Scientist: The target is a bacterial SGNH hydrolase-type esterase domain-containing protein: MLKGIFSFIGLTVFCANAWAQEKTLVFLGDSLTAGFGLAEDASFPSQIEERLKAEGMGWKVVNAGVSGDTTSGGLKRLPWVMKSKPDAVFVALGSNDGLRGLDPAVSKANLENIVRSLKKSGVRVILAGAQLPVNYGGDYRDAFSKIYPALAKREKVPLYPFLLEGVAMNPRLNLPDGLHPNEEGQKVIAENVFKFLKPILWQK

The starting design is a 78-residue minibinder: MISFKDGMNVLENIFKIVKKLYKNGKLTPEKRKEYRKELIKMRKKLKELKKQPDEDKAKKTLEELRAAVMPLFDELGI

In silico complex, binder last:
Amino acid sequence: MLKGIFSFIGLTVFCANAWAQEKTLVFLGDSLTAGFGLAEDASFPSQIEERLKAEGMGWKVVNAGVSGDTTSGGLKRLPWVMKSKPDAVFVALGSNDGLRGLDPAVSKANLENIVRSLKKSGVRVILAGAQLPVNYGGDYRDAFSKIYPALAKREKVPLYPFLLEGVAMNPRLNLPDGLHPNEEGQKVIAENVFKFLKPILWQK
Amino acid sequence: MISFKDGMNVLENIFKIVKKLYKNGKLTPEKRKEYRKELIKMRKKLKELKKQPDEDKAKKTLEELRAAVMPLFDELGI
């Protein structure tokens, strides 16, 4: 009798929570996030939204990817991102900084400002790491790649270690430029990132 | 701060991208010729700076390289 009442009450509470206000996840990024060269529904943010909906998790996605964007560009766009009143922001910037050979100290400062500004506004921040191709100088690659774990530790935010994990340098998963994931590459990113995000986004 | 060696690596990476786009039919012969002309010009400038190092001149040349390849970066979504 008490177990039956608890199960009915538990189901009612769960159903009520399923109809609670929808939360907004913003993907703040560059061409990788925008889905450069592809239809928008093939982008990894759109595919993650499909997965979130299929799991009944109560999140909508805003794709704030801008092709060619740098950490400086992302910082400048932050007020615009905030217009969607995000509950969480997935920050994936810095690849273009590195590909262009920009100063890692400048990229680090911009990412720090992005993360701190979002946190000050009460937004949950998830950081995604970037790595440069091996043909870049070892010291530069290392300085650049170290930004992300150090920032995530200092700011106490979750780190997805490498956005392009399982996709980078695979010709079957990239467009002819060898830089931008094709549709299947975007699917791999979406699967990996969703697996990482799911426990974080359930924790409210 | 980017070094001369890092500037050469950026330049050579852009050469590889242009070659790959052309080989895969995503760049017209005219556009390929245009980008390569600019890249070859920048390579010459960087090689001359390697022979006669000048820190201020190297910084200006790297800034000029970035500005000159900005249209290529925009077209490639970089």

What is the site like?

Colleague: Target helices supply Leu99, Arg100, Asn135, Tyr136 and Tyr140, and its loops supply Gly101, Pro133 and the stretch from Pro176 to His180. The structures and binding effects here, however believable, are computed rather than measured.

Swaps are always in the binder, and residues numbered above 78 are always the target's. Each mutant is built on and compared with the reference, the best design so far. The starting design has no reliable predicted placement.

Scientist: Give me a verdict on Ile2→Phe + Asp6→Ile: tighter, looser or the same binding?

Colleague: Much tighter, by prediction, so this becomes the reference. The binder now settles into a defined position, with Phe2 against Tyr140 and Ile6, in its first helix, against Gly101 and Tyr140. A nonpolar side chain probably suits that glycine and aromatic ring better than a charged aspartate, though the swaps share the credit.

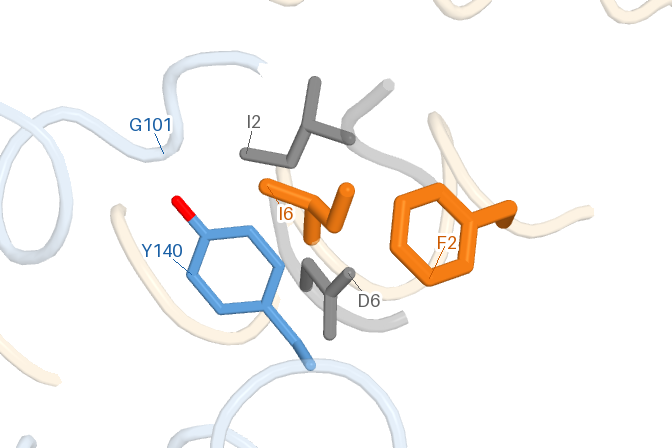
Ile2→Phe + Asp6→Ile near Gly101 and Tyr140, with the old binder laid onto the new pose, old side chains gray, new ones orange and target residues blue. The close-ups each come from a single predicted structure, whose polar contacts are dashed; a bond that most other predictions lack is treated as absent in the text.

Scientist: Is Phe73→Leu + Glu75→Lys likely to harm binding?

Colleague: Yes, it is likely harmful, and the reference stands. In the binder's third helix, Phe73 rests against Arg100, which leucine hardly reaches. An aromatic face may cover arginine better. Position 75 only grazes the target's Phe36 with either charge.

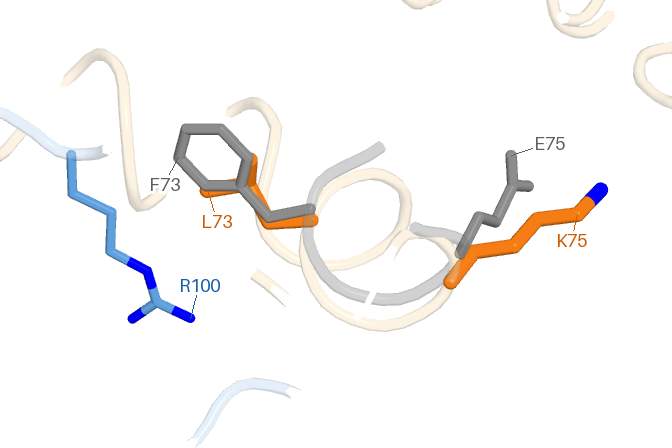
Phe73→Leu + Glu75→Lys, with target Arg100.

Scientist: Will Lys26→Glu + Leu76→Tyr let the binder engage the target more strongly?

Colleague: No, less strongly in the prediction. The binder's loop residue Lys26 lies against Pro176, while glutamate mostly loses that contact and may be repelled by nearby Asp177. Tyr76 keeps leucine's backbone hydrogen bond to His180. New contacts from binder Arg66 and Gly77 don't rescue the pair.

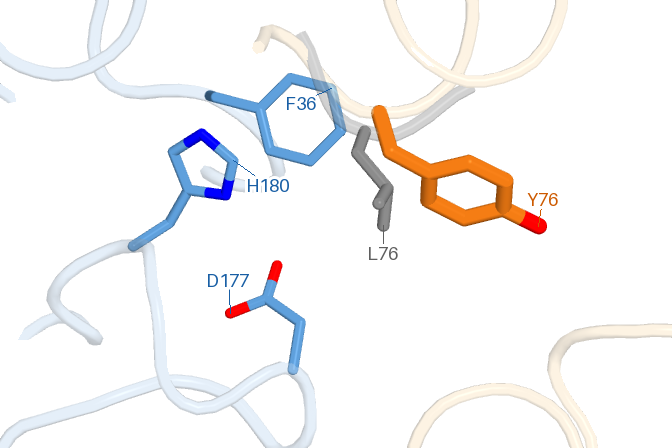
Leu76→Tyr, with target Phe36, Asp177 and His180.

Scientist: Would you expect Leu62→Ile + Ile78→Val to destabilise the complex?

Colleague: Yes, the complex is likely destabilised. Ile78, the binder's last residue, nestles against Asn96, Leu99 and Leu179. Valine keeps the backbone bond to Arg100 but of those reaches only Leu99, suggesting it underfills the space. Position 62 stays marginal, and binder Arg66 loses its bonds to the Arg100 and Gly101 backbone.

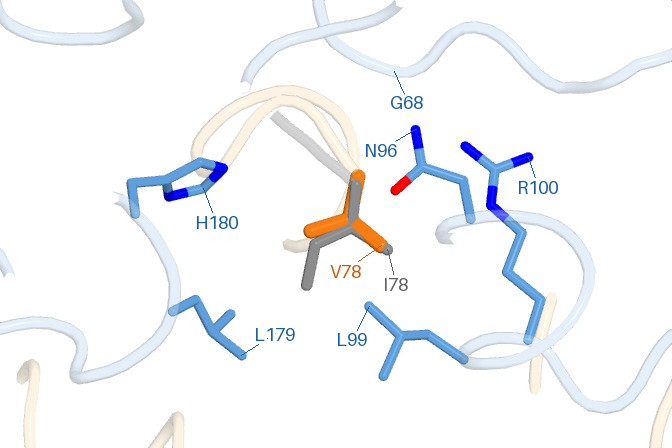
Ile78→Val, with target Asn96, Leu99, Arg100 and Leu179.

Scientist: Does Asn13→Gln + Ile78→Phe reduce how well the binder holds on?

Colleague: No, the predicted hold becomes far firmer, making this the reference. In the first helix, Asn13 touches and hydrogen-bonds to Tyr136, whereas the longer glutamine spans Pro133 and Tyr136 and bonds to Asn135. Phe78 gives up Asn96 but adds Asp177 and His180 to Leu99 and Leu179. Extra reach plausibly helps at both places. Binder Asn9, Lys20 and Leu21 also gain contacts, while Arg66 and Leu76 lose hydrogen bonds.

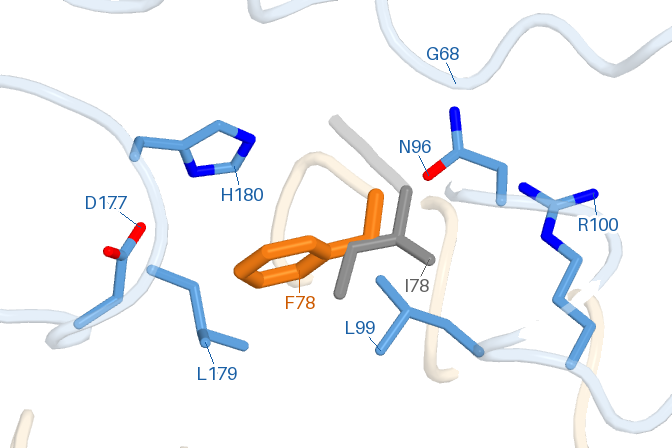
Ile78→Phe, with target Leu99, Asp177, Leu179 and His180.

Scientist: Does Ile6→Lys + Phe73→His hurt or help binding?

Colleague: It hurts badly in the prediction, leaving no dependable placement. Ile6 covers Gly101 and Tyr140 in the reference, and Phe73 covers Leu99 and Arg100. Both patches probably prefer nonpolar partners to a charged lysine or polar histidine.

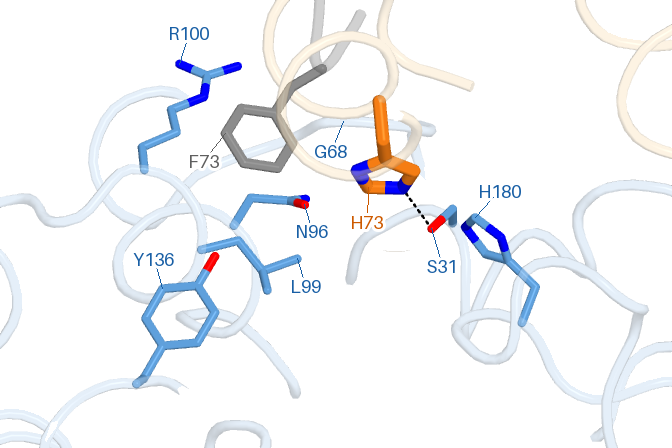
Phe73→His, with target Leu99, Arg100 and Tyr136.

Scientist: Tighter, looser or the same with Ile6→Phe + Gly77→Asn?

Colleague: Far looser, as modelled, with no settled binding position. Phenylalanine is nonpolar but may be too bulky for Ile6's place by Gly101. Alternatively, the binder's terminal loop may need glycine's flexibility to make its backbone bond from position 77 to His180.

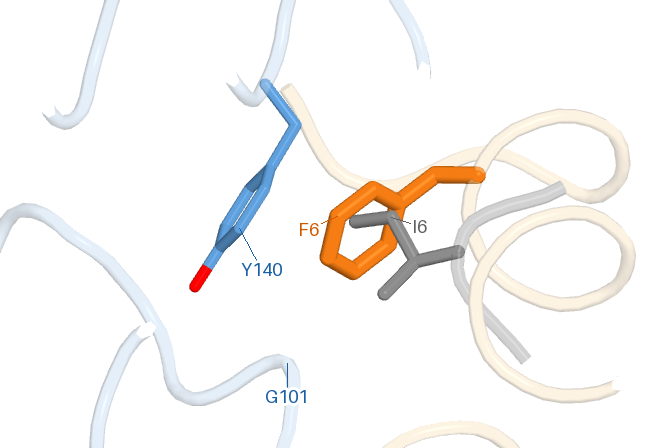
Ile6→Phe, with target Gly101 and Tyr140.

Scientist: Is Met1→Leu + Ile17→Val likely to be harmful?

Colleague: Yes, likely harmful. Ile17, in the first helix, leans on Leu179, while the shorter valine merely brushes Asp177. Position 1 loses a faint touch on Asp103. Binder Gln13's bond to Asn135 and Asp74's salt bridge to Arg100 also go, so a small loss of bulk may shift the wider fit.

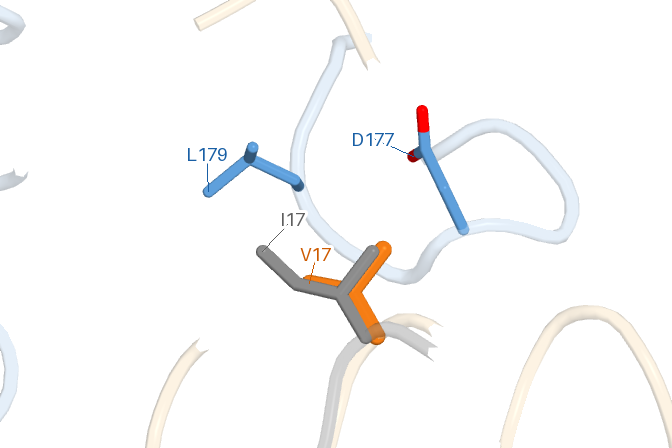
Ile17→Val, with target Asp177 and Leu179.

Scientist: Will Glu12→Ser + Lys26→Met make the binder engage more strongly?

Colleague: No, much less strongly, by prediction. The swapped positions hardly explain it: Ser12 skims Asn135 as glutamate does, and Met26 still meets Pro176. The visible loss is binder Asn9's hydrogen bonding and packing with Asn135, even as binder Gly77 gains backbone bonds.

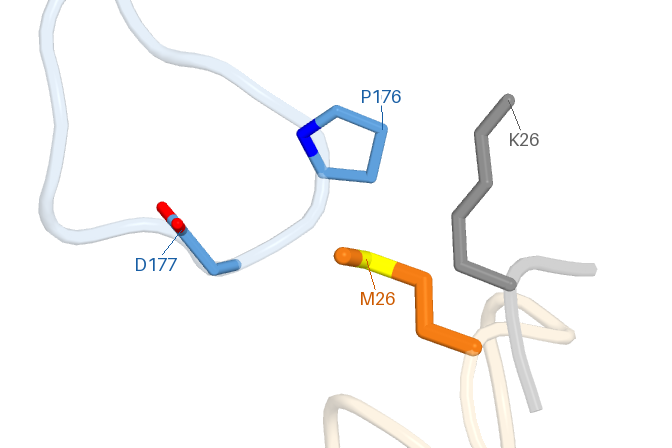
Lys26→Met, with target Pro176 and Asp177.

Scientist: Would you expect Val10→Ala + Asn24→Ala to destabilise the complex?

Colleague: Yes, it is likely destabilised a great deal. Both sit in the first helix. Ala24 still touches Pro176 but cannot make asparagine's hydrogen bond to its backbone, and binder Lys20 leaves Asp177. Val10's light contacts around Leu99 and Tyr136 mostly persist, so the lost bond is the clearer suspect.

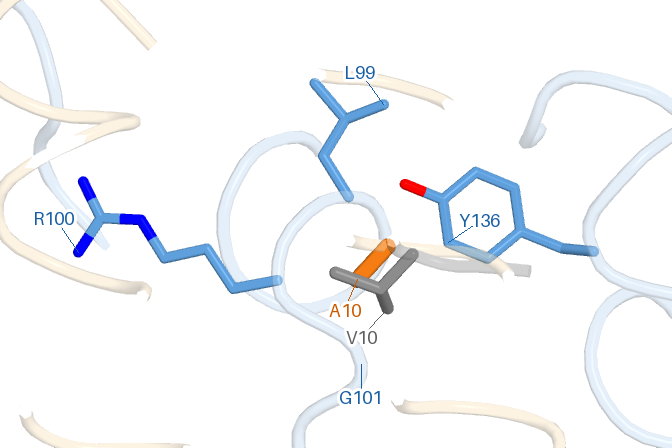
Val10→Ala, with target Leu99, Arg100, Gly101 and Tyr136.

Scientist: Does Asn9→Leu + Phe78→Gln weaken the binder's hold?

Colleague: Yes, the predicted hold drops sharply, and the placement becomes uncertain. Asn9, in the first helix, hydrogen-bonds to the backbone of Asn135 and Tyr136, which leucine's side chain cannot do. Glutamine, meanwhile, puts a polar group where Phe78 meets Leu99 and Leu179. Either mismatch could be responsible.

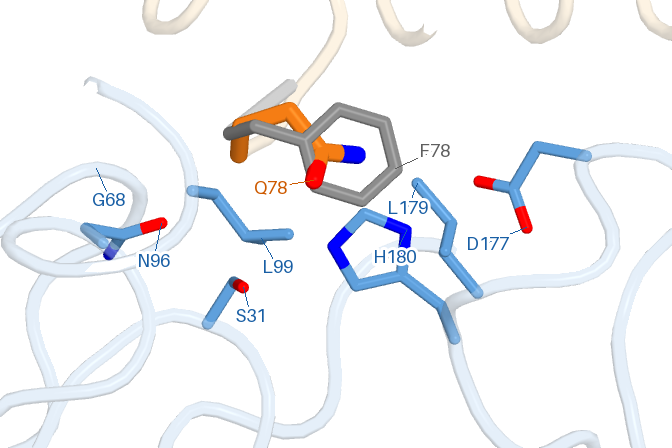
Phe78→Gln, with target Leu99, Asp177, Leu179 and His180.

Scientist: Say whether Glu12→Leu + Met70→Ser hurts or helps.

Colleague: It is predicted to help greatly, and becomes the reference. Leu12 sits snugly against Asn135, which glutamate only skims. In the third helix, Met70's packing against Arg100 and Leu102 gives way to a serine hydrogen bond with Arg100. Better coverage, a well-placed hydroxyl or both could account for the gain.

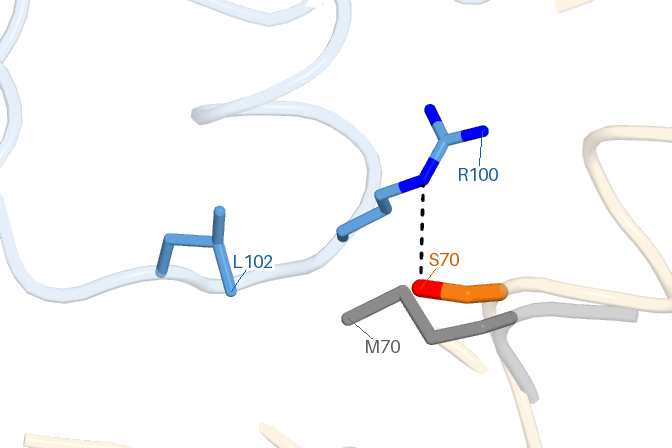
Met70→Ser, with target Arg100 and Leu102.

Scientist: What is the verdict on Phe2→Leu + Ile6→Pro?

Colleague: Much looser predicted binding. Phe2 lies against Gly101 in this reference, but leucine finds no lasting contact. Pro6 keeps Tyr140 and loses Gly101, and proline may also distort the helix. Both positions thus let go of Gly101.

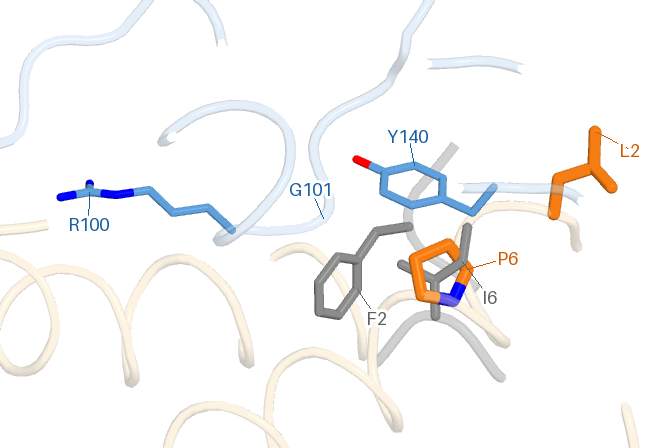
Phe2→Leu + Ile6→Pro, with target Arg100, Gly101 and Tyr140.

Scientist: Is Lys20→Arg + Leu76→Lys likely to harm binding?

Colleague: Yes, likely very harmful. Arg20 keeps lysine's contact with Asp177 and adds a bond to its backbone, while position 76 stays at the fringe of target Phe36 and His180. Those contacts don't explain the fall, but binder Phe2, Asn9 and Leu21 all lose packing. An added hydrogen bond need not improve the whole interface.

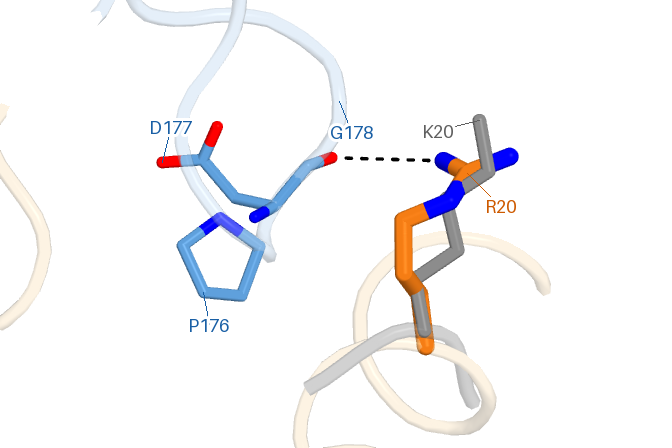
Lys20→Arg, with target Pro176, Asp177 and Gly178.

Scientist: Will Leu21→Asn + Gly77→Gln give stronger engagement?

Colleague: No, far weaker engagement is predicted, without a trustworthy pose. Leu21, in the first helix, covers Pro176 and Asp177, and asparagine is probably a poorer match for the proline ring. Replacing Gly77 again accompanies a lost placement, which hints that its bond to His180 leaves little room for a side chain.

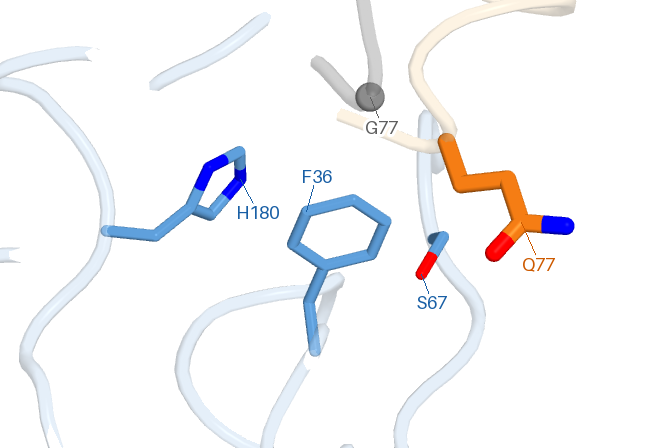
Gly77→Gln, with target Phe36, Ser67 and His180.

Scientist: Would you expect Leu76→Arg + Phe78→Met to destabilise the complex?

Colleague: Yes, likely severely, and no clear binding position emerges. Flexible methionine may not replace Phe78's broad ring against Leu99, Leu179 and His180. Arginine also adds charge where Leu76 lightly meets target Phe36, so the blame can't be assigned.

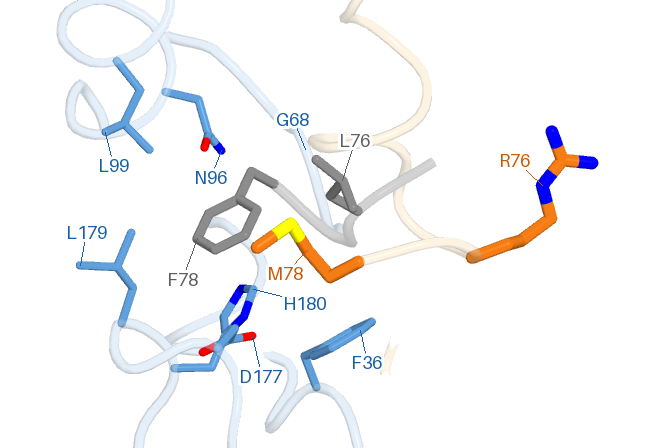
Leu76→Arg + Phe78→Met laid onto the earlier design's pose, with target Phe36, Leu99, Leu179 and His180.

Scientist: Does Gln13→Asn + Ser70→Gln reduce the hold?

Colleague: Yes, the modelled hold is greatly reduced. Asn13 keeps Tyr136 but loses Pro133 and the Asn135 bond, and Gln70 loses serine's bond to Arg100 with nothing steady in its place. Both remain polar, so length seems to matter. Binder Phe2, Asn9 and Phe73 lose contacts too.

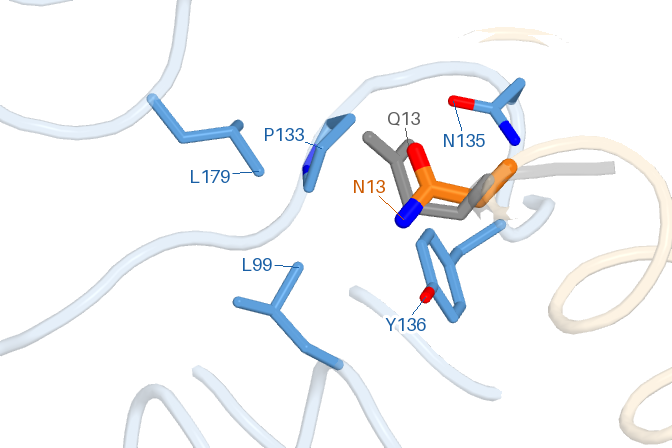
Gln13→Asn, with target Pro133, Asn135 and Tyr136.

Scientist: Does Gln13→His + Lys26→Gln hurt or help?

Colleague: It is predicted to hurt considerably. His13 meets Leu179 instead of Pro133, Asn135 and Tyr136, perhaps because a rigid ring cannot follow glutamine's path. Gln26 drifts off Pro176, and binder Asn9, Leu21 and Ser70 also lose contacts.

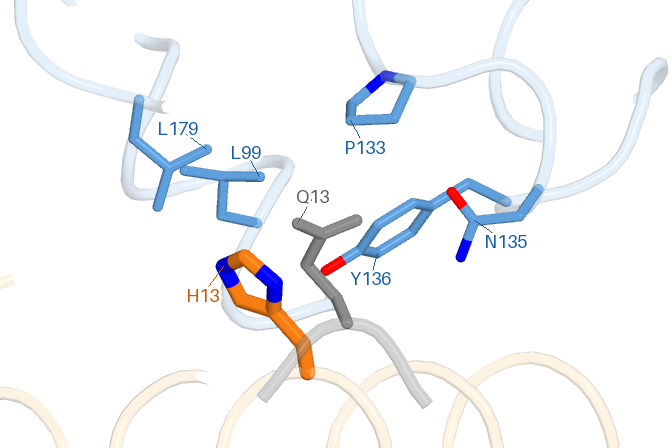
Gln13→His, with target Pro133, Asn135, Tyr136 and Leu179.

Scientist: Which design is best overall?

Colleague: The one carrying Ile2→Phe + Asp6→Ile + Glu12→Leu + Asn13→Gln + Met70→Ser + Ile78→Phe. It has a confidently modelled interface and is predicted to bind far better than the start: MFSFKIGMNVLLQIFKIVKKLYKNGKLTPEKRKEYRKELIKMRKKLKELKKQPDEDKAKKTLEELRAAVSPLFDELGF

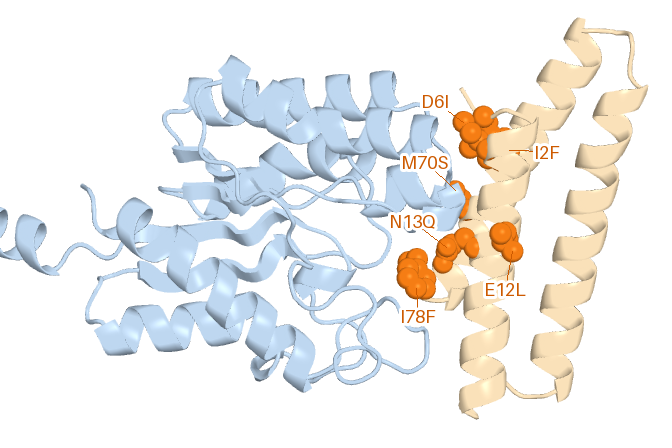
The final complex, with the target pale blue, the binder pale orange and side chains that differ from the start as orange spheres.

Scientist: So what does this target want from a binder?

Colleague: The predictions favor nonpolar cover anchored by well-placed hydrogen bonds, although paired swaps leave each residue's share uncertain. On the binder, they favor Phe2 and Ile6 over the Gly101 and Tyr140 patch, and the amides of Asn9 and Gln13 at Asn135 and Tyr136, with Leu12 alongside. Ile17 covers Leu179, while Lys20, Leu21, Asn24 and Lys26 line Pro176 and Asp177.

Around Arg100, they favor a small hydroxyl at binder position 70, an aromatic ring at 73 and the salt bridge from Asp74. The chain ends best with flexible Gly77 and a large aromatic at 78, set between Leu99, Leu179 and His180.

They disfavor charge, proline or extra bulk at 6, any side chain tried at 77, and smaller or more polar replacements at 17, 21, 73 and 78. Avoid stripping the amides from 9 and 24, too, or changing the reach of Gln13 and Ser70.